# Mutations in a nanobody against a peptidase S24/S26A/S26B/S26C domain-containing protein

The target is a peptidase S24/S26A/S26B/S26C domain-containing protein from Micromonosporaceae.

Target sequence: MTIPADQDPDDELALPEALVGHGTLFALTVRGDSMIGAAIRDGDIVVVRRQQTADSGDIVAALVDGETTVAGYRVRDGRAELVPRNPAYDAIPGEGAEILGKVVSVVRRI

Starting nanobody, numbered sequentially along the chain: QVQLVESGGGLVRPGGSLRLSCAASGSTDLIGVMGWYRQAPGKQRELVARISYRGRTEYADSVKGRFTISRDNAKNAVYLQMNSLKPEDTAVYYCNAEVYGLPVEDYWGQGTQVTVSS

Folding the sequences together gives this model.
């Protein structure tokens, strides 16, 4: 199946369905080190299943202040948070964040 | 695995002070938020204070102005300075650490007793 890259609409990835699953998918290239605790590194490609909701514990792509961010999704004390998997980064309040989808796979070129 | 060991509990008179300490050991490089919770007999465990790796704090309303949380990231330790103690502060105090893996995991100490009594 062919998966469009969100940062460049002319780019596509050909990945097996067994690896990425079903649904409407798109890909993002990760910038920075905010997700190293989840073994997601700078330059990795994450495959995202489009959906507007998430469960606590999911890794999501979300729109925060006009920027696409990859972070953990958590509900704590009845409030949603985006939690980077790096202690050096503070949690982001989930209010005002738009969930774009759930990360279902990580692809890394060596 | 992370192990948390609390110390500093005890018996104190109303108006007194105690300082709780908690040291983390094991796989500590992804410890994020650390905190203190307490549980009195017959009650649910409740947040007392938490502190992020970068030093941002949050307190329960019942302890604001009396308790101060701090941490030493080099030692993977968290502290709770408890001033102006009241009988209603009597509880077992538990140290908590969040480890920022996949998933985020909570680790808990065994607890230390604080008793505030005449």
């Amino acid at each position: 199946m062919t998966i469009p890259a969100d940062q460049d609409p002319d780019d596509e990835l050909a990945l097996p369905e067994a690896l990425v699953g079903h649904g409407t998918l798109f890909a993002l290239t990760v910038r920075g080190d905010s997700m190293i605790g989840a073994a997601i590194r700078d330059g990795d490609i994450v495959v995202v299943r489009r959906q507007q909701t998430a469960d606590s514990g999911d890794i999501v792509a979300a729109l925060v202040d006009g920027e696409t961010t990859v972070a953990g999704y958590r509900v704590r004390d009845g409030r949603a948070e985006l939690v980077p998997r790096n202690p050096a980064y503070d949690a982001i309040p989930g209010e005002g964040a738009e969930i774009l989808g759930k990360v279902v796979s990580v692809v890394r070129r060596i | 695995q992370v192990q948390l060991v609390e110390s500093g509990g005890g018996l104190v008179r109303p108006g007194g002070s105690l300082r709780l300490s908690c040291a983390a050991s094991g796989s500590t490089d992804l410890i994020g938020v650390m905190g203190w919770y307490r549980q009195a007999p017959g009650k649910q465990r409740e947040l007392v204070a938490r502190i992020s790796y970068r030093g941002r704090t949050e307190y329960a309303d019942s302890v604001k102005g009396r308790f101060t949380i701090s941490r030493d990231n080099a030692k993977n330790a968290v502290y709770l300075q408890m001033n102006s103690l009241k009988p209603e502060d009597t509880a077992v105090y538990y140290c908590n650490a969040e480890v920022y893996g996949l998933p985020v995991e909570d680790y808990w100490g065994q607890g230390t007793q604080v008793t505030v009594s005449s």

All structures and outcomes here are computed predictions, and no binding has been measured.

## Trial 1: Arg54 to His

Changing Arg54 to His in the binder's CDR2 loop is predicted to diminish binding. Arginine forms a salt bridge with the target's Asp90, lies against Ala88 and hydrogen bonds to that residue's backbone. With histidine, the model finds no reliable placement for the nanobody. A shorter, mostly neutral side chain probably cannot replace arginine's reach and charge. The starting design remains the current lead.

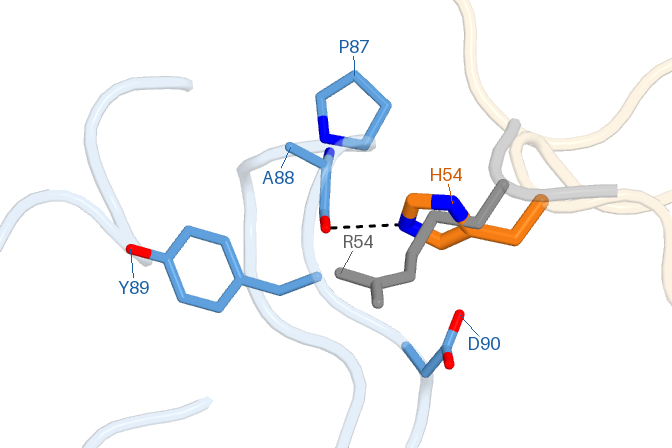
Arg54 to His, with the old side chain in gray, the new one in orange and target residues Pro87 to Asp90 in blue. Each close-up shows one of several predicted models, with close polar atoms joined by dashes; the text goes by what most predictions agree on, which may be fewer bonds.

## Trial 2: Tyr100 to Lys

With Tyr100 to Lys in CDR3, the design is inferior by the score. Tyrosine rests on the target's Val83 and the loop formed by Arg85, Asn86 and Pro87, whereas the lysine variant has no dependable binding mode. Lysine lacks a flat face and would bring positive charge near Arg85, either of which could matter. Tyrosine stays.

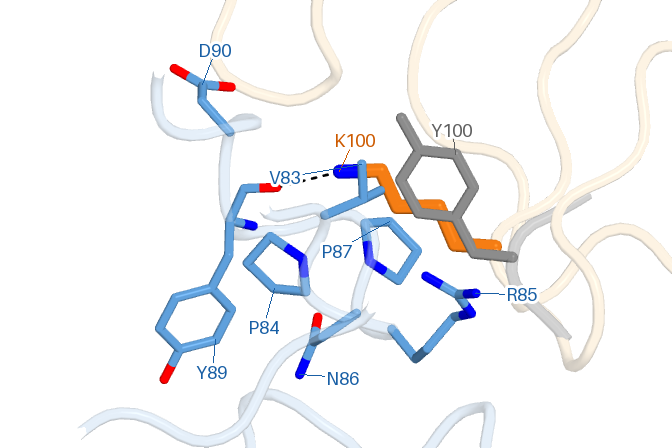
Tyr100 to Lys, shown with target residues Val83 to Pro87, Tyr89 and Asp90.

## Trial 3: Tyr100 to His

The modelled interaction gets weaker with Tyr100 to His. The position of the nanobody becomes uncertain, so no contacts can be assigned in place of tyrosine's. Histidine is aromatic but smaller and more polar, suggesting that a ring alone is not enough for the target surface around Val83 and Pro87. The current lead is unchanged.

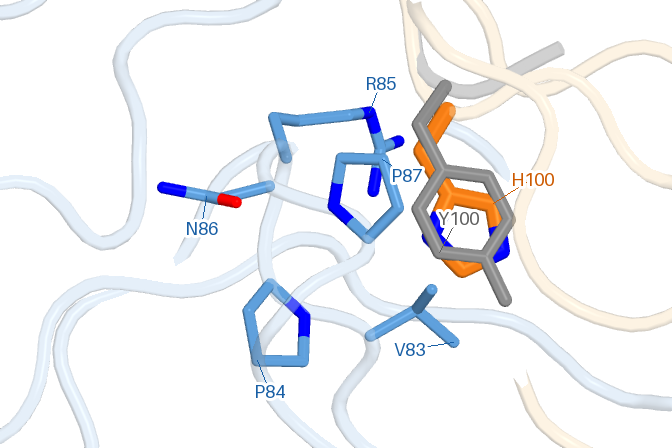
Tyr100 to His beside the target stretch from Val83 to Pro87.

## Trial 4: Val33 to Gln

Val33 to Gln, in CDR1, makes the nanobody more likely to bind, by the model. Valine has no consistent contact with the target, while glutamine hydrogen bonds to Arg76 on a target strand. Its longer side chain ends in an amide whose oxygen can accept a hydrogen bond from arginine, a plausible source of the gain. Gln33 enters the current lead.

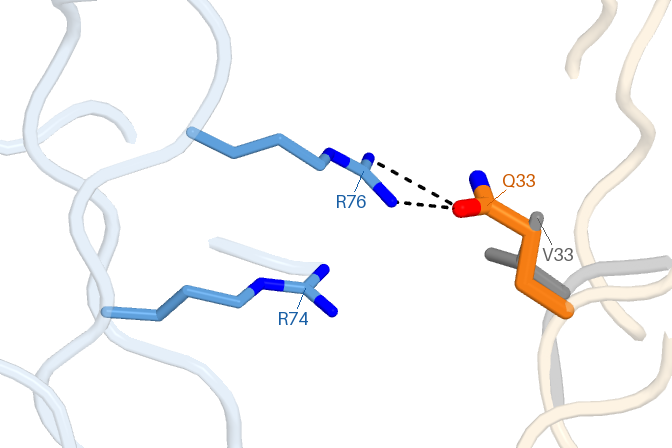
Val33 to Gln with the target's Arg74 and Arg76.

## Trial 5: Leu102 to Pro

Leu102 to Pro, in CDR3, is predicted to diminish binding sharply. Leucine sits against the target's Ala38 and Ile59, but with proline the model cannot settle on a complex. Proline changes the side chain, restricts the backbone and removes its amide hydrogen all at once, so this trial alone cannot separate the causes. The mutation is dropped.

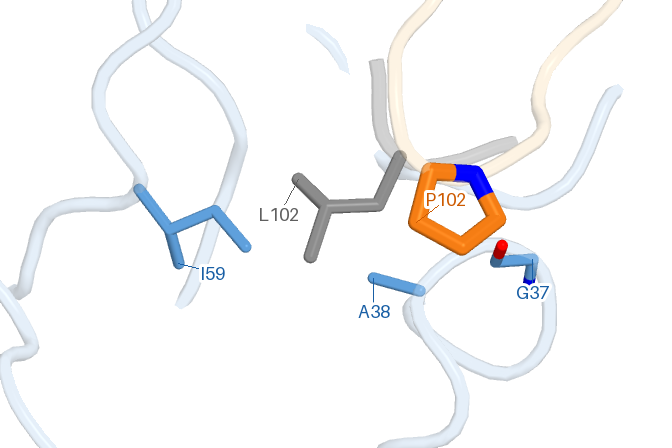
Leu102 to Pro near target residues Gly37, Ala38 and Ile59.

## Trial 6: Leu102 to Gly

Leu102 to Gly leaves the modelled interaction about as strong as before. Packing on the target's Ala38 and Ile59 gives way to hydrogen bonds from the glycine backbone to Arg85 and to the backbone of Gly37. Elsewhere, the binder's Leu30 gains contact with Pro87, and its Arg54 stops packing against Asp90.

Since the side chain can go at no evident cost, proline's penalty more likely arises from the backbone. The current lead keeps leucine.

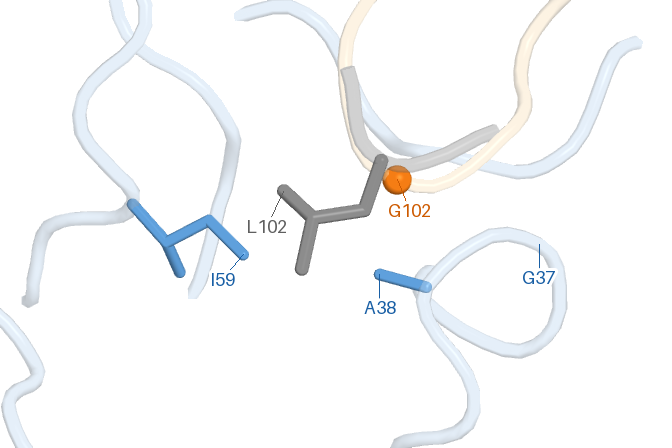
Leu102 to Gly, drawn with the target's Gly37, Ala38 and Ile59.

## Trial 7: Pro103 to Tyr

Pro103 to Tyr, also in CDR3, is predicted to boost binding greatly. Proline makes no lasting target contact, and tyrosine only grazes the target's Gly57 and Arg85. The neighboring binder residue, Leu102, leaves Ala38 and Ile59 and gains a backbone hydrogen bond to Arg85.

Tyrosine's own contacts hardly explain so large an effect. Removing proline may let the loop lie more favorably along the target. Tyr103 joins Gln33 in the current lead.

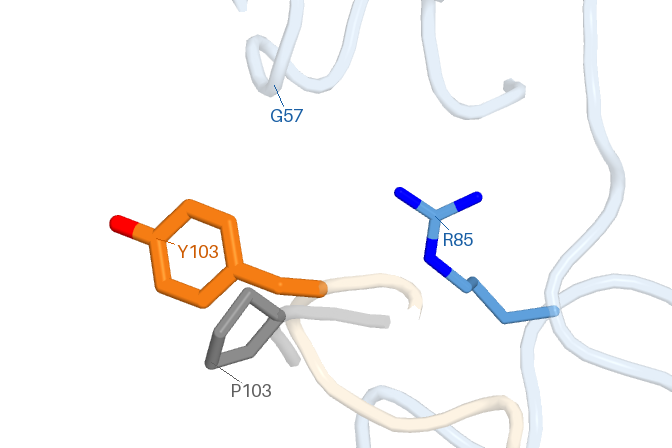
Pro103 to Tyr with target residues Gly57 and Arg85.

## Trial 8: Ile31 to Tyr

Ile31 to Tyr, in CDR1, gives a design far inferior by the score. Both side chains merely brush the target's Pro87, and the differences appear elsewhere. The binder's Leu30 leaves Gly37, while its Ser52 loses a hydrogen bond to Asp90 and its Arg54 loses packing on the same residue. Tyr53 of the binder gains contact with Ala88. Isoleucine may help support the surrounding loops, and it is retained.

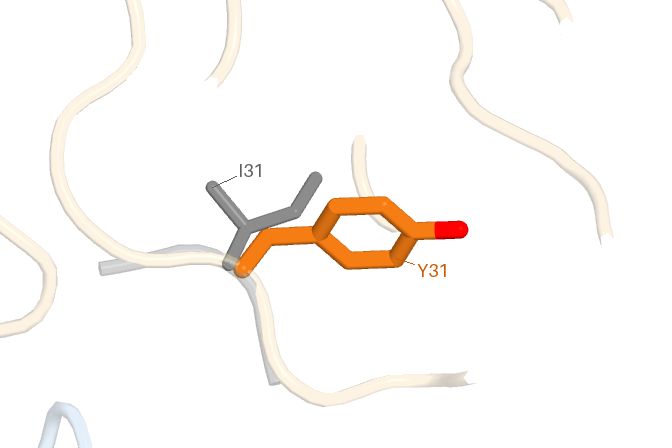
Ile31 to Tyr, with no target residue near enough to be drawn.

## Trial 9: Tyr100 to Val

The nanobody is less likely to bind, by the model, after Tyr100 to Val. Valine still meets the target's Arg85, Asn86 and Pro87 but no longer reaches Val83. A new backbone hydrogen bond between the binder's Leu102 and the target's Gly37 does not make up the difference. Hydrophobicity without sufficient size appears inadequate here, and the current lead stands.

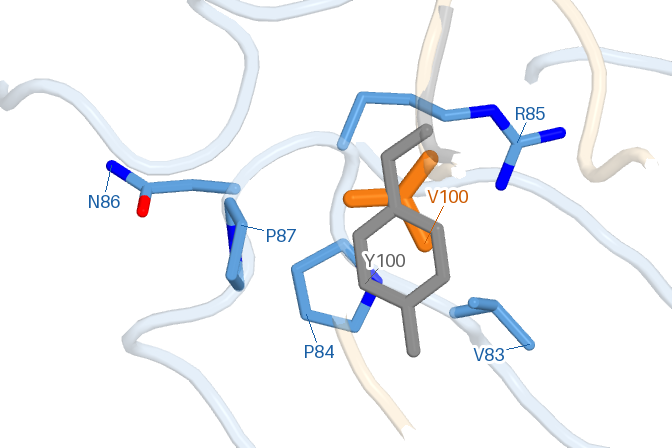
Tyr100 to Val against target residues Val83 to Pro87.

## Trial 10: Tyr100 to Trp

Tyr100 to Trp makes the modelled interaction stronger. Tryptophan keeps tyrosine's contacts with the target's Val83, Arg85, Asn86 and Pro87 and adds Pro84. The gain comes even though the binder's Arg50 loses its salt bridge with Asp77.

Taken with lysine, histidine and valine, this suggests that the site rewards a broad, largely nonpolar aromatic face. Trp100 is carried forward with Gln33 and Tyr103.

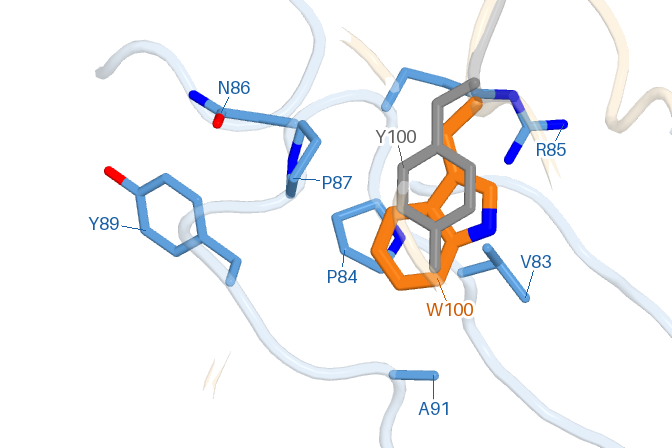
Tyr100 to Trp with the target's Val83 to Pro87, Tyr89 and Ala91.

## Trial 11: Arg56 to Thr

Arg56 to Thr, in CDR2, is roughly level with the current lead by the score. In the starting design this arginine forms a salt bridge with the target's Asp90, but by now it only skims Asp90 and Ala91. Threonine makes a hydrogen bond to Asp90 instead. That bond may add little because the binder's Ser52 and Arg54 already engage the aspartate. The mutation is not adopted.

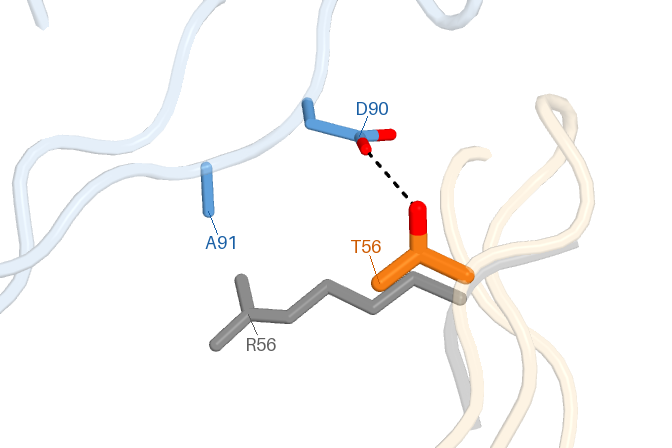
Arg56 to Thr beside target residues Asp90 and Ala91.

## Trial 12: Gly101 to Leu

Gly101 to Leu, in CDR3, has little effect on predicted binding. Glycine hydrogen bonds through its backbone to the target's Arg85, and leucine does the same without adding a side-chain contact. A bond made by the main chain can survive a substitution, provided the new residue fits. Glycine remains in the current lead.

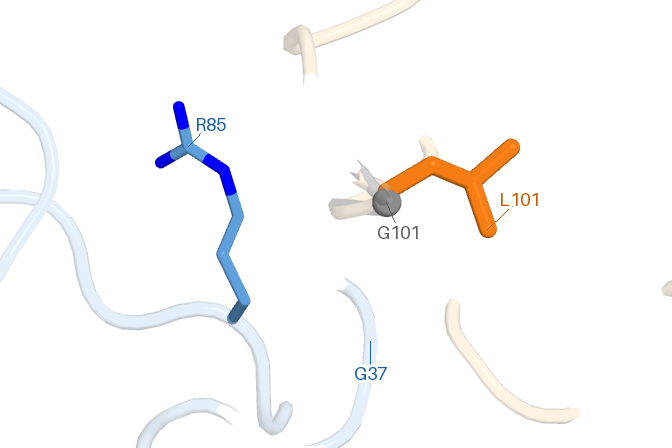
Gly101 to Leu near the target's Gly37 and Arg85.

## Trial 13: Ile31 to Gln

The modelled interaction gets much weaker with Ile31 to Gln. Isoleucine has only glancing contact with the target's Pro87, yet the glutamine variant cannot be placed with confidence. Direct contacts do not explain this. As tyrosine also fares badly, the compact, branched hydrocarbon of isoleucine may be needed to shape CDR1. Ile31 is kept.

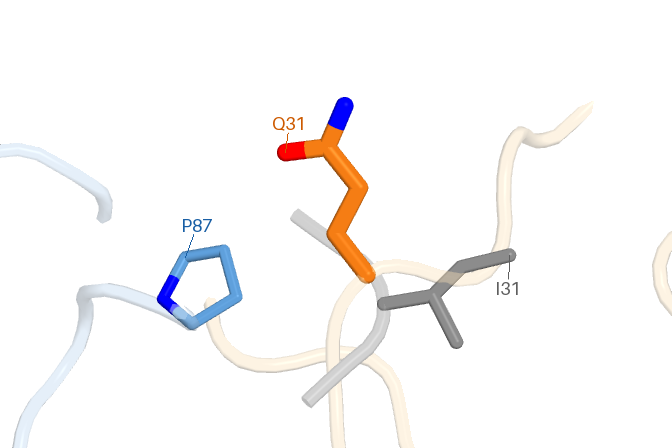
Ile31 to Gln with the target's Pro87.

## Trial 14: Gly32 to Leu

Gly32 to Leu, in CDR1, makes the design far less likely to bind, by the model. Glycine lies in slight contact with the target's Pro87, and leucine leaves no trustworthy arrangement of the complex. There may be too little room for its side chain, or the loop may need backbone angles that glycine adopts most easily. The current lead keeps Gly32.

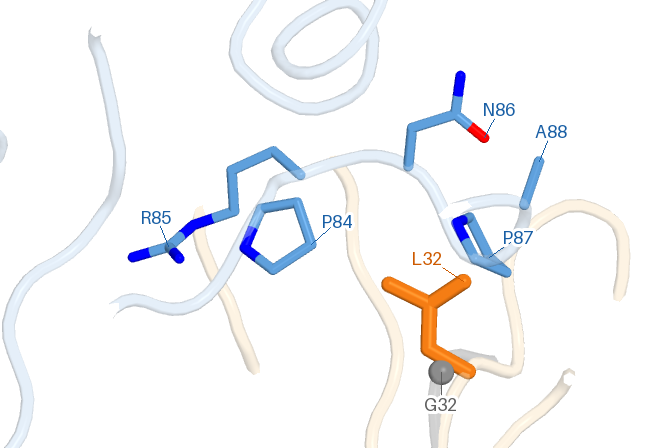
Gly32 to Leu, with the variant laid onto the earlier design's pose beside target residues Pro84 to Ala88.

## Trial 15: Glu98 to Gln

Glu98 to Gln, in CDR3, is predicted to diminish binding severely. Glutamate forms salt bridges with the target's Arg74 and Arg76, which glutamine only lightly contacts. The binder's Gln33 also loses its hydrogen bond to Arg76. New contacts from binder to target do not compensate: Glu58 forms a salt bridge with Arg79, Leu102 meets Ala38, and Val104 meets Arg74.

Glutamine has nearly the same shape as glutamate, so the lost negative charge is the likely cause. Glu98 stays.

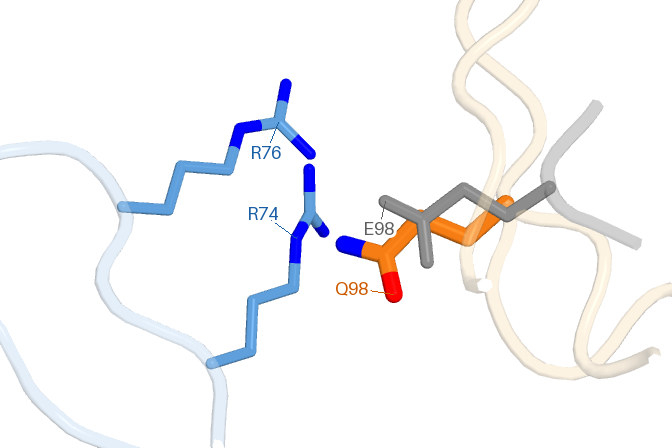
Glu98 to Gln with target residues Arg74 and Arg76.

## Trial 16: Leu30 to Gly

With Leu30 to Gly in CDR1, the modelled interaction gets weaker. Leucine rests against the target's Gly37, whereas glycine makes only marginal contact with Pro87. The binder's Arg50 regains its salt bridge with Asp77, but this does not offset the change. Lost packing and a more flexible loop could both contribute. The mutation is discarded.

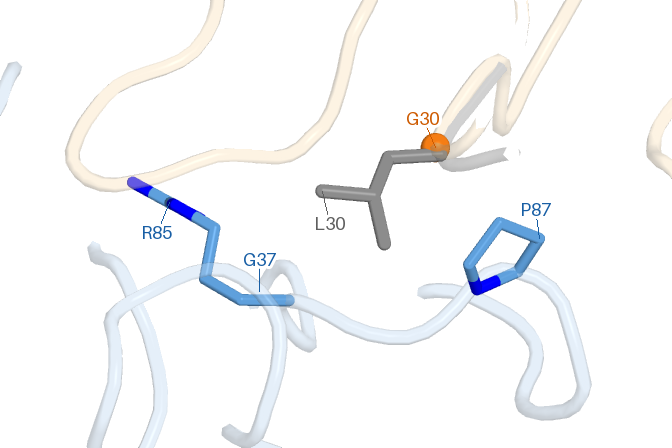
Leu30 to Gly among the target's Gly37, Arg85 and Pro87.

## Trial 17: Arg54 to Asp

Arg54 to Asp is markedly inferior by the score. In the current lead, arginine lies along the target's Ala88, Tyr89 and Asp90, with a hydrogen bond to the Ala88 backbone and a salt bridge to Asp90. Aspartate loses these and places a negative charge near Asp90, and the binder's Ser52 loses its hydrogen bond there too. Repulsion probably adds to the loss of reach and positive charge inferred for histidine. Arg54 is retained.

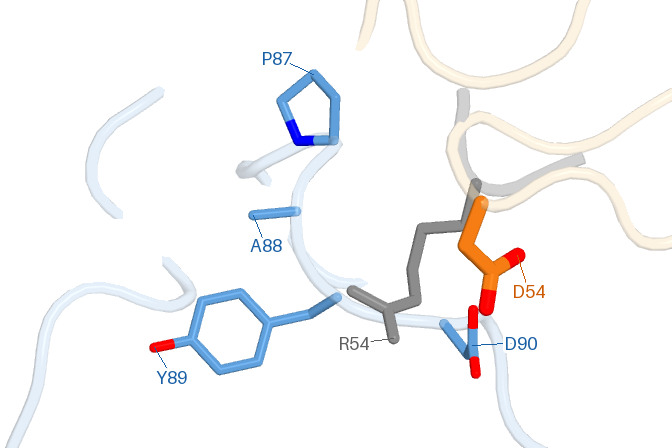
Arg54 to Asp beside target residues Pro87 to Asp90.

## The resulting design

The best design overall comes from trial 10 and carries Val33 to Gln, Tyr100 to Trp and Pro103 to Tyr. It is far superior to the starting nanobody by the score, and the model is confident in its interface.

Final sequence: QVQLVESGGGLVRPGGSLRLSCAASGSTDLIGQMGWYRQAPGKQRELVARISYRGRTEYADSVKGRFTISRDNAKNAVYLQMNSLKPEDTAVYYCNAEVWGLYVEDYWGQGTQVTVSS

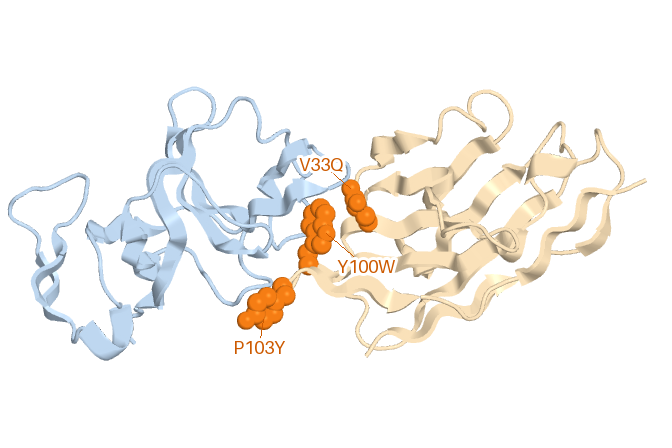
The whole final complex, with the target in pale blue, the binder in pale orange and the side chains that differ from the start as orange spheres.

## What this target wants from a binder

The predictions favor a large aromatic side chain at binder position 100, spread over the target from Val83 to Pro87, with tryptophan the best of those tried. They also favor complementary charge on either side. The binder's Glu98 pairs with the target's Arg74 and Arg76, supported by a hydrogen bond from Gln33. Its Arg54 pairs with Asp90, supported by Ser52. Leu30 supplies useful nonpolar contact with the target's Gly37. The binder's Tyr53 and Arg50 rest on Pro87 and Arg76 respectively, though neither is tested by mutation.

Binder positions 101 and 102 hydrogen bond to the target's Arg85 through their backbones and show some freedom in their side chains. Tyrosine is strongly favored over proline at 103, possibly through loop shape. Ile31 and Gly32 are best preserved despite their slight contacts, while position 56 accepts either arginine or threonine.

The predictions argue against proline at binder position 102, smaller or more polar replacements for the aromatic at 100, and glycine at 30. They also argue against neutralizing Glu98 or giving up the positive charge at 54, especially for an acid facing the target's Asp90.